Engineer: The target is the ribosomal processing cysteine protease Prp from Bacillota: MTRVTIFRQKGRIAGFSADGHTGFAEEGEDIVCSAVSAVTQTAVLGITEVLELPAAVEFDEARLYCMLEKGIAEAAWQKAELILETMAVGLRSIADSYGDYIKIIEREV

The starting nanobody, numbered sequentially along its chain, is: EVQLVESGGGLVQAGGSLRLSCVASGIDIEGLPLAWYRQPPGNERDWVATIGKKAIHEADSVKGRFTVSRDNAKNTLYLQMNSLEPEDTATYYCWDRRRNIWGQGTLVTVSS

Computed backbone of the complex, before any changes:
Amino acid sequence: MTRVTIFRQKGRIAGFSADGHTGFAEEGEDIVCSAVSAVTQTAVLGITEVLELPAAVEFDEARLYCMLEKGIAEAAWQKAELILETMAVGLRSIADSYGDYIKIIEREV
Amino acid sequence: EVQLVESGGGLVQAGGSLRLSCVASGIDIEGLPLAWYRQPPGNERDWVATIGKKAIHEADSVKGRFTVSRDNAKNTLYLQMNSLEPEDTATYYCWDRRRNIWGQGTLVTVSS
């Protein structure tokens, strides 16, 4: 099962963590894990490469973590927020179709 | 191999100015996303400014006072700090995000 945690600060999306399955996985889990990886990695690239905004990013074979830095100006924050909310909508769409393979939770931080 | 070395820190009075330098070796900084962070005494490291290929971003707390720039010929990242306040007292670090390489830091102390 792929787990995604959406981090919010006073209701505004600020980051996420996506934990994939390591080692042996069922067929449906592999497809969902690949889809989640594509959507989340694209969101990170939008923030770091397209917007060139500061973010804490940790990436290994099993996990992707991304959190926007404090102090980003409101106009830039709104652009990053748009990317992250789009990612979240995409992940929920995957969950609607493949709910046994993905769990999305939200956490205030 | 790849190193970032900050310099230019020191003691300065409030309202004063300093220019920090970060000299890179082992990489070419042209077009590379680089950043300045600072760590106030006893506190966590805070983002200050980022310079990328297309954009410059500055933290709200330093906007209008600090300017990040680079000199590709000298392979050096700069932070021009004007209108310094005691709250700007920190160790300042340059950072290569893609390689996750930090410099050793340079101390800035702003006295009243």
């Amino acid at each position: 099962m792929t787990r995604v945690t959406i981090f919010r600060q006073k209701g505004r999306i600020a980051g996420f963590s996506a934990d994939g399955h390591t080692g042996f996985a069922e067929e449906g889990e592999d497809i969902v894990c690949s889809a989640v990886s594509a959507v989340t990695q694209t969101a990170v690239l939008g923030i770091t490469e397209v917007l060139e905004l500061p973010a804490a990013v940790e990436f290994d074979e099993a996990r992707l973590y991304c959190m926007l830095e404090k102090g980003i100006a409101e106009a830039a924050w709104q652009k990053a927020e748009l990317i992250l909310e789009t990612m979240a909508v995409g992940l929920r769409s995957i969950a609607d179709s493949y709910g046994d393979y993905i769990k999305i939770i939200e956490r205030e931080v | 191999e790849v190193q970032l070395v900050e310099s230019g820190g020191g003691l300065v009075q409030a309202g004063g100015s300093l220019r920090l330098s970060c000299v890179a070796s082992g990489i070419d900084i042209e077009g590379l996303p680089l950043a300045w962070y600072r760590q106030p005494p006893g506190n966590e490291r805070d983002w200050v400014a980022t310079i990328g290929k297309k954009a410059i971003h500055e933290a709200d707390s330093v906007k209008g006072r600090f300017t990040v720039s680079r000199d590709n010929a000298k392979n050096t990242l700069y932070l021009q700090m004007n209108s310094l306040e005691p709250e700007d007292t920190a160790t300042y670090y340059c950072w290569d995000r893609r390689r996750n390489i930090w410099g050793q830091g340079t101390l800035v102390t702003v006295s009243s």

Analyst: All structures and binding outcomes here are computed, not measured.

Engineer: Which way does Thr50Val/Ala55Gly/His57Asp in CDR2 shift affinity?

Analyst: Sharply downward, with no reliable pose predicted. In the starting design, binder Ala55 makes a backbone hydrogen bond to target Glu52, while His57 bonds to the target's Leu51 backbone and rests against its Leu53. Aspartate may suit this acidic neighborhood poorly, but no substitution is isolated.

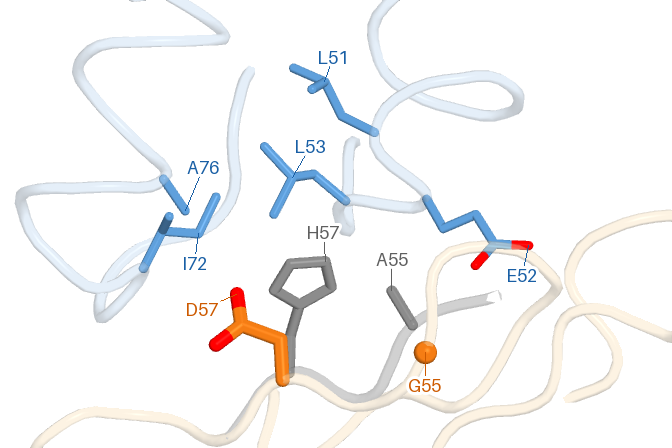
His57Asp and Ala55Gly overlaid on the starting pose near target Leu51, Glu52 and Leu53, with old side chains gray, new ones orange and target residues blue. These views use one predicted model apiece and draw its polar contacts as dashes; only those that persist from model to model count as bonds in the text.

Engineer: What does Lys53Ile/Ala55Asn do to affinity?

Analyst: It raises predicted affinity and becomes the baseline. Both CDR2 positions keep their backbone bonds to target Glu52, and Asn55 adds another hydrogen bond to it. An amide can donate where alanine's methyl cannot, which may contribute.

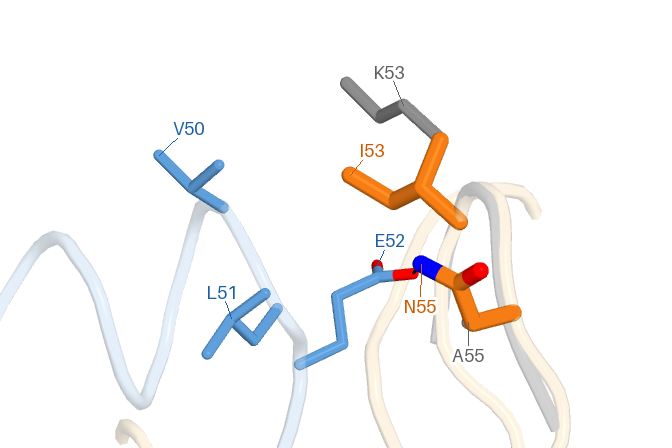
Ala55Asn and Lys53Ile beside target Val50, Leu51 and Glu52.

Engineer: Is His57Arg/Arg97Thr likely to hurt the interaction?

Analyst: Yes, badly; no convincing complex is predicted. Besides replacing His57, it removes CDR3's Arg97, which lies against target Thr48 and forms a salt bridge with target Glu49. Threonine has neither that reach nor that charge.

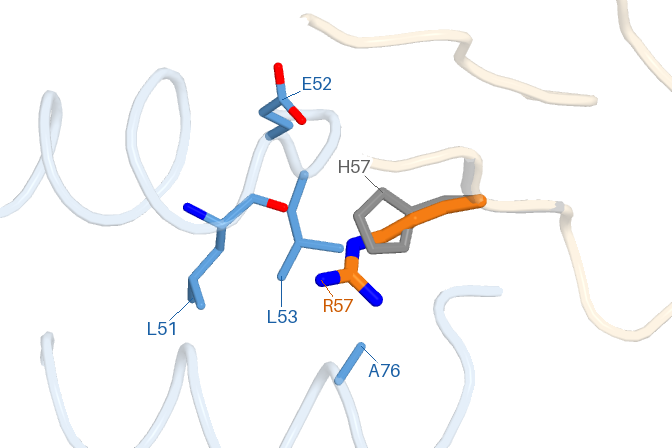
His57Arg overlaid on the baseline pose near target Leu51, Glu52 and Leu53.

Engineer: If we introduce Pro33His in CDR1, should we expect improvement?

Analyst: Yes, improvement is expected, and it carries forward. Proline makes no consistent contact, whereas histidine hydrogen-bonds to the target's Thr48 backbone and nestles against its Glu49 and Glu52, probably explaining the gain. Binder Arg97 trades its salt bridge for a bond to the target's Ala55 backbone.

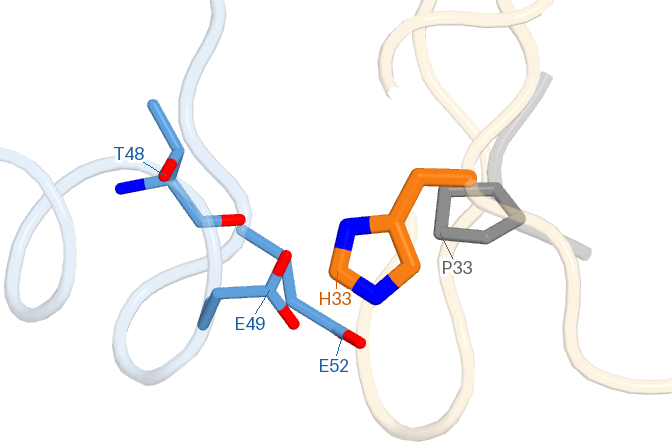
Pro33His beside target Thr48, Glu49 and Glu52.

Engineer: Predict the direction for Gly52Tyr/His57Tyr/Arg97Phe.

Analyst: Steeply downward; the prediction finds no dependable pose. Binder Gly52 only grazes target Glu52 and may leave little room for a ring, while phenylalanine cannot reproduce Arg97's hydrogen bond to the target backbone.

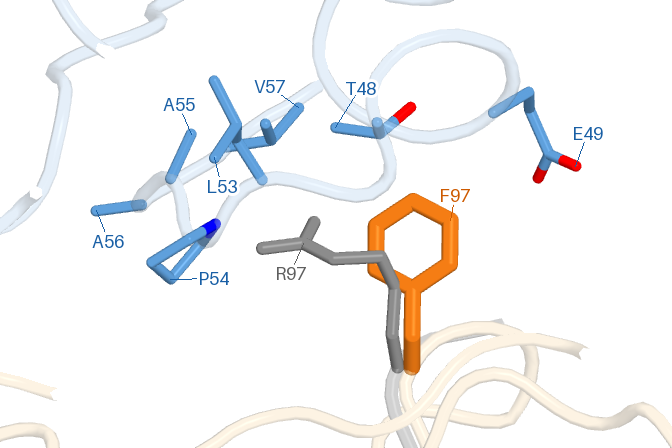
Arg97Phe overlaid on the baseline pose near target Thr48, Glu49 and Ala55.

Engineer: What happens to affinity with Ile53Met/Lys54Asn/Asn55Arg?

Analyst: Predicted affinity falls a long way. All three keep their backbone bonds to target Glu52, and binder Arg97 returns to its salt bridge. Arg55 reaches the target's Val50 backbone, but loses asparagine's extra bond to Glu52 and sits near target Lys79, where like charges may repel.

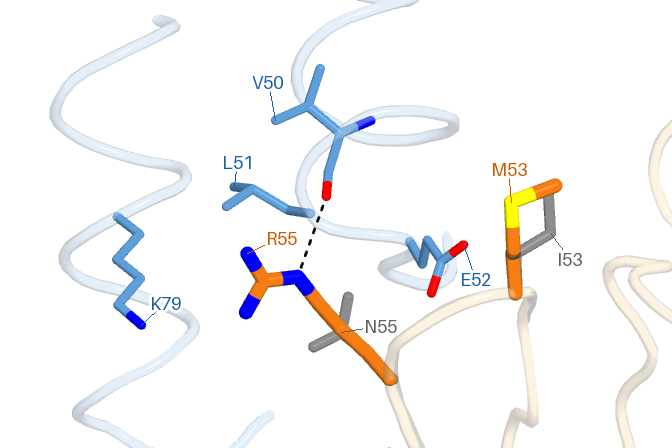
Asn55Arg and Ile53Met near target Val50, Glu52 and Lys79.

Engineer: Would Thr50Leu/Ile53Ser/Lys54Arg weaken binding?

Analyst: No, it should help, and it becomes the baseline. Leu50 settles against target Pro54, which threonine only brushes. Ser53 adds a hydrogen bond to target Glu52. Arg54, where lysine offers only a backbone bond, forms a salt bridge with that glutamate and bonds to the target's Glu49 and Val50 backbone.

Binder His57 also gains a bond to the target's Glu52 backbone, and Arg97 switches from the backbone of target Ala55 to that of Thr48 and Leu53. The credit cannot be divided.

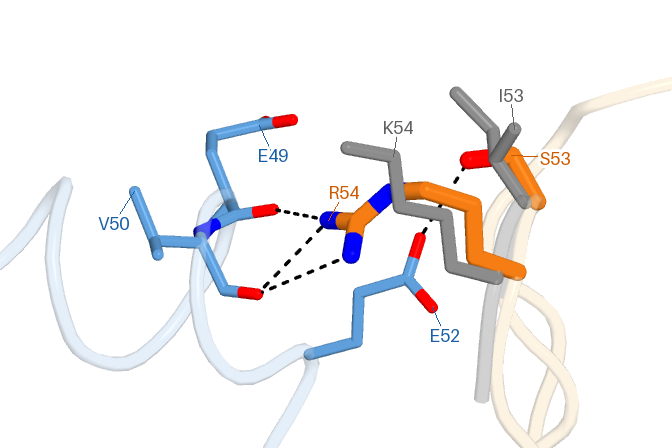
Lys54Arg and Ile53Ser beside target Glu49, Val50 and Glu52.

Engineer: Should we expect Gly52Asp/Ser53Arg/Arg54Gln to improve on that?

Analyst: No, expect a large decline, with no trustworthy pose. It removes Ser53's hydroxyl and Arg54's charge, both partners of target Glu52, and adds a carboxylate nearby, which plausibly repels it.

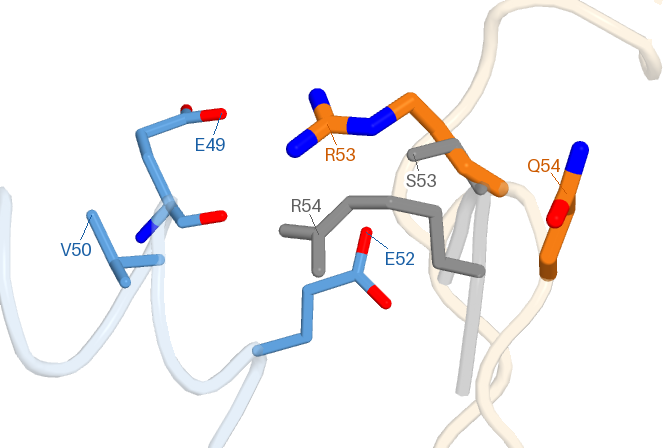
Arg54Gln and Ser53Arg overlaid on the baseline pose near target Glu49, Val50 and Glu52.

Engineer: Which way does His33Gln/Arg54Lys/Asn55Ser move affinity?

Analyst: Neither way; affinity is likely unchanged, so the baseline stays. Gln33 preserves the bond to the target's Thr48 backbone, Lys54 the bond to its Val50 backbone, and Ser55 the bonds to its Glu52. The salt bridges from binder positions 54 and 98 disappear, suggesting that neither is essential here.

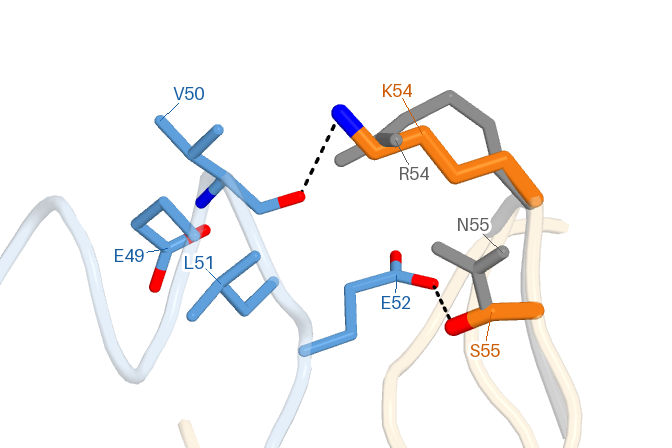
Arg54Lys and Asn55Ser beside target Glu49, Val50 and Glu52.

Engineer: What does Arg54Lys/Asn55Ala/His57Tyr do?

Analyst: Nothing meaningful; predicted affinity holds steady, and it is not adopted. Lys54 and Ala55 give up a salt bridge and hydrogen bonds but keep their backbone bonds to target Glu52. Tyr57 bonds to the target's Leu51 backbone and spreads across its Glu52, Leu53 and Pro54, perhaps compensating.

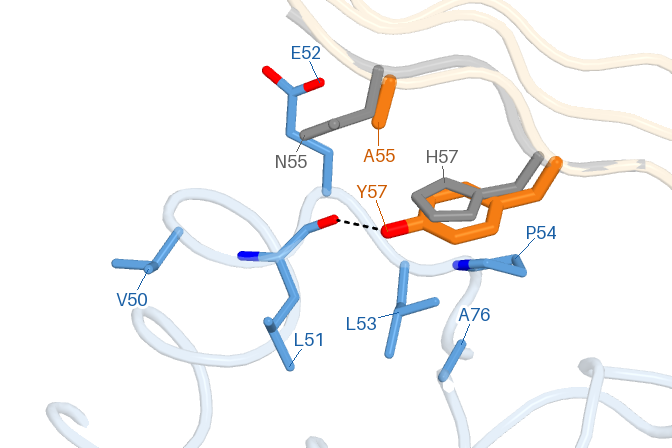
His57Tyr and Asn55Ala near target Leu51, Glu52, Leu53 and Pro54.

Engineer: Is Arg97Tyr alone likely to hurt?

Analyst: Yes, the predicted loss is large. Tyrosine still leans on target Thr48 but loses the bonds to the target's Thr48 and Leu53 backbone. Arginine's guanidinium can donate to several carbonyls at once, which packing apparently cannot replace.

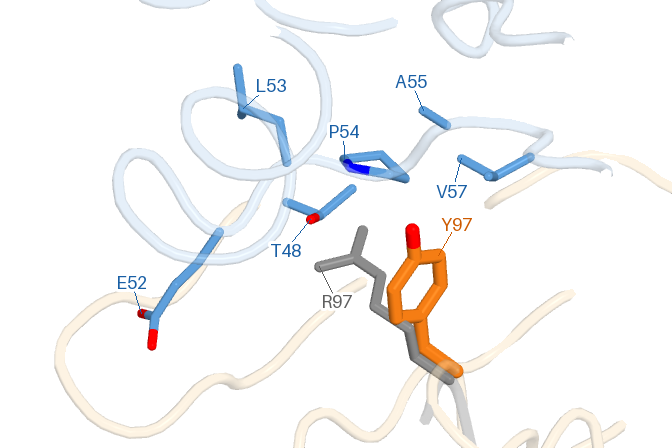
Arg97Tyr near target Thr48, Leu53 and Ala55.

Engineer: If we introduce Leu50Thr/Asn55Ala/His57Tyr, does the binder improve?

Analyst: No, expect a steep decline. Thr50 hardly reaches target Pro54, and binder His33 loses its bonds to target Thr48 and Glu52. Ala55 and Tyr57 are tolerated alongside Leu50 and Lys54, so suspicion falls on losing the leucine, though position 54 differs too.

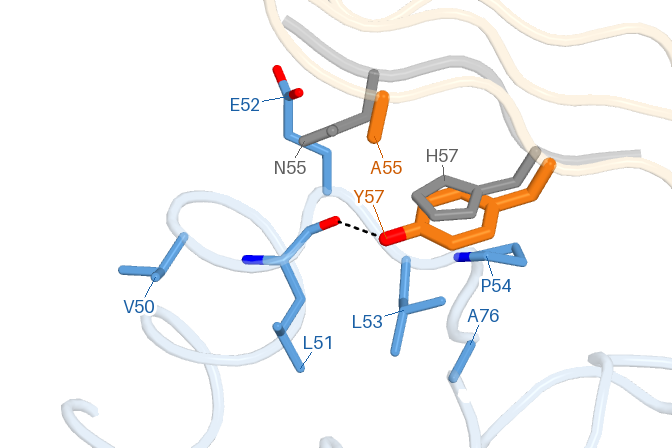
His57Tyr and Asn55Ala near target Leu51, Glu52, Leu53 and Ala76.

Engineer: Predict the shift for Arg97Phe/Arg98Lys in CDR3.

Analyst: Affinity likely drops sharply. Phe97 touches target Thr48 and Val57 but makes no hydrogen bonds, echoing tyrosine. Lys98 keeps the positive charge yet loses the salt bridge to target Glu49.

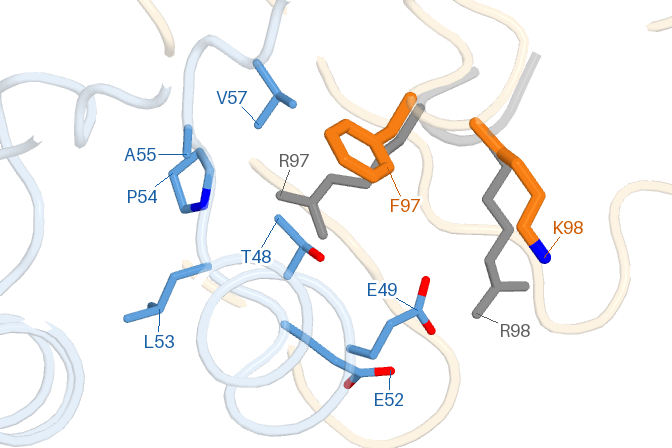
Arg97Phe and Arg98Lys near target Thr48, Glu49 and Val57.

Engineer: What does Leu50Gln/Arg98Asn do to affinity?

Analyst: It lowers it greatly in the prediction. Gln50 still meets target Pro54 and adds a bond to the target's Glu52 backbone, but binder His57 and Arg97 each lose a backbone partner. Asn98 makes no lasting contact. One new hydrogen bond seemingly cannot offset these losses.

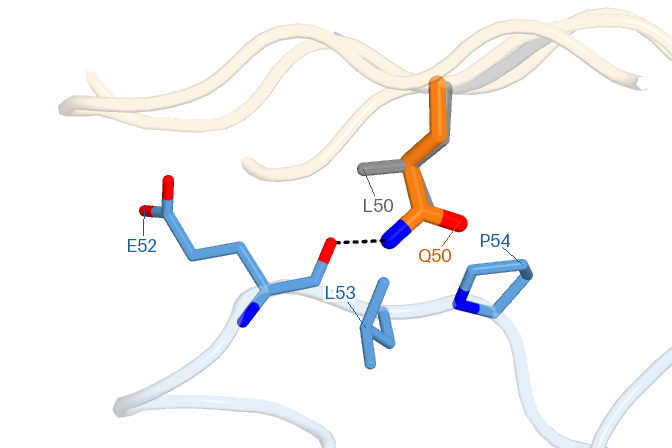
Leu50Gln beside target Glu52, Leu53 and Pro54.

Engineer: Would Gly52Tyr/Arg98Tyr harm the interaction?

Analyst: Yes, probably severely, as no credible pose emerges. Tyrosine cannot form Arg98's salt bridge with target Glu49, and a ring replacing binder Gly52 may crowd CDR2 beside target Glu52.

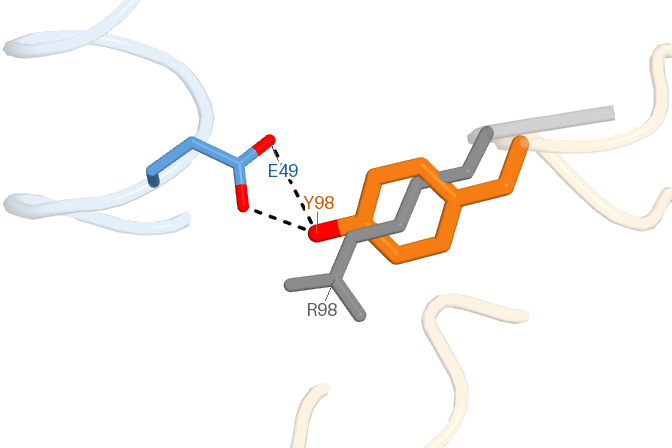
Arg98Tyr overlaid near target Glu49.

Engineer: Should we expect a gain from Arg54Pro/Glu58Gln/Arg97Tyr?

Analyst: No, expect a major decline, without a settled pose. Arg97Tyr is already costly alone, and proline lacks both Arg54's charge and a backbone NH to offer target Glu52. Binder Glu58 only skims target Gly71, so its contacts explain little.

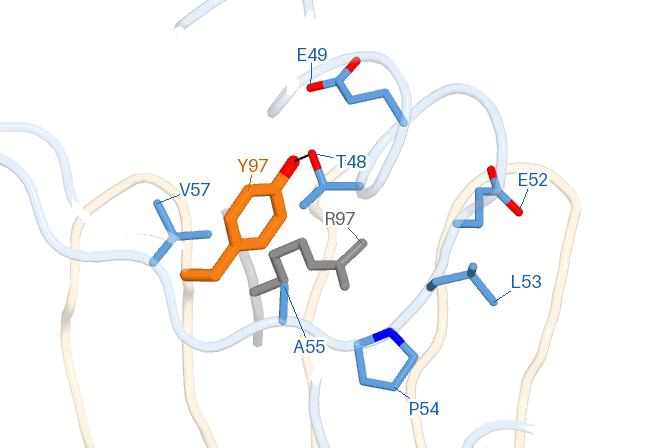
Arg97Tyr near target Thr48, Leu53 and Ala55.

Engineer: Which direction for Leu50Phe/Ser53Gln/Arg97Asn?

Analyst: Far downward, by prediction. Phe50 covers target Glu52 and Pro54, but binder positions 53 and 55 each lose a bond to that glutamate, and His57 loses its bond to target Leu51. Asn97 scarcely reaches target Ala55 and seems too short to replace arginine.

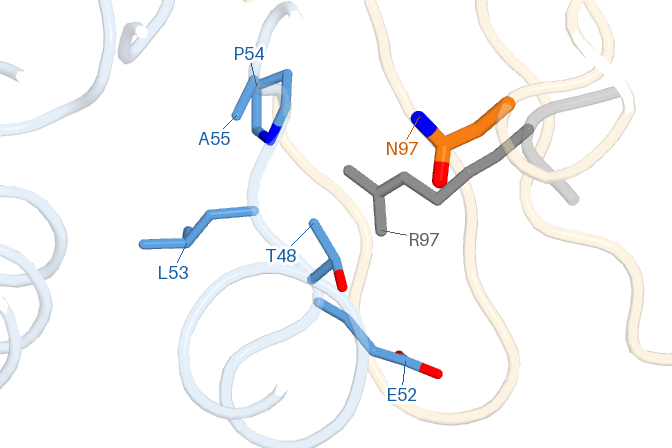
Arg97Asn near target Thr48, Leu53 and Ala55.

Engineer: What does Gly52Asn/His57Val/Arg97Ile do?

Analyst: It lowers predicted affinity drastically, leaving no well-defined pose. Valine and isoleucine side chains cannot donate the hydrogen bonds that His57 and Arg97 give the target backbone, and binder position 52 again gains bulk.

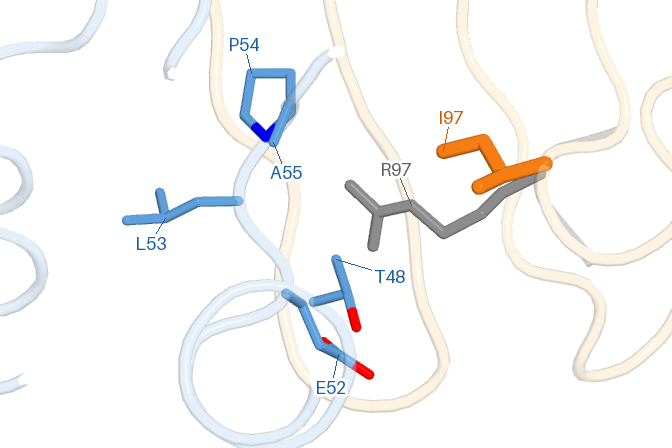
Arg97Ile overlaid on the baseline pose near target Thr48, Leu53 and Ala55.

Engineer: Which design is best overall?

Analyst: The one carrying Pro33His/Thr50Leu/Lys53Ser/Lys54Arg/Ala55Asn, with a confident modelled interface and far better predicted binding than the start: EVQLVESGGGLVQAGGSLRLSCVASGIDIEGLHLAWYRQPPGNERDWVALIGSRNIHEADSVKGRFTVSRDNAKNTLYLQMNSLEPEDTATYYCWDRRRNIWGQGTLVTVSS

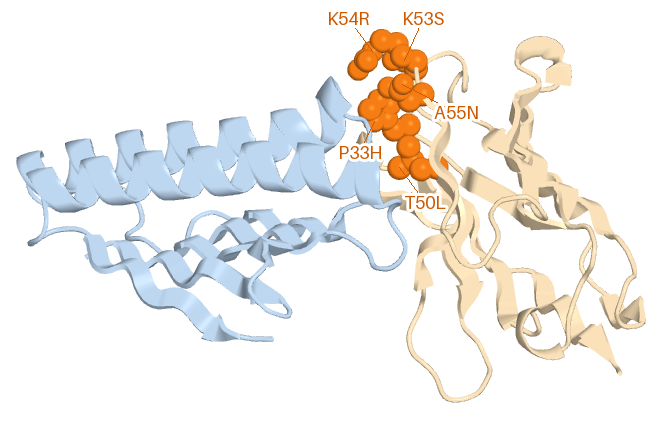
The whole final complex, with the target pale blue, the binder pale orange and side chains differing from the start as orange spheres.

Engineer: What does this target want from a binder?

Analyst: The predictions favor hydrogen-bond donors along its acidic stretch from Thr48 to Leu53, especially around Glu52. On the binder, that means Arg97 reaching the backbone, histidine or perhaps glutamine at 33, and Ser53, Arg54 and Asn55 surrounding that glutamate. Lysine at 54, serine or alanine at 55, and tyrosine replacing His57 are tolerated in certain combinations.

They also favor Leu50 against target Pro54, and Arg98 near target Glu49. Framework Tyr37, Trp47 and Asp60, never varied, hold the target's loop from Glu69 to Ile72.

The clearest thing to avoid is replacing Arg97. Larger residues at binder Gly52, acidic additions to CDR2, proline at 54, arginine at 55 and replacements for Arg98 also look unfavorable, though each appears only alongside other substitutions.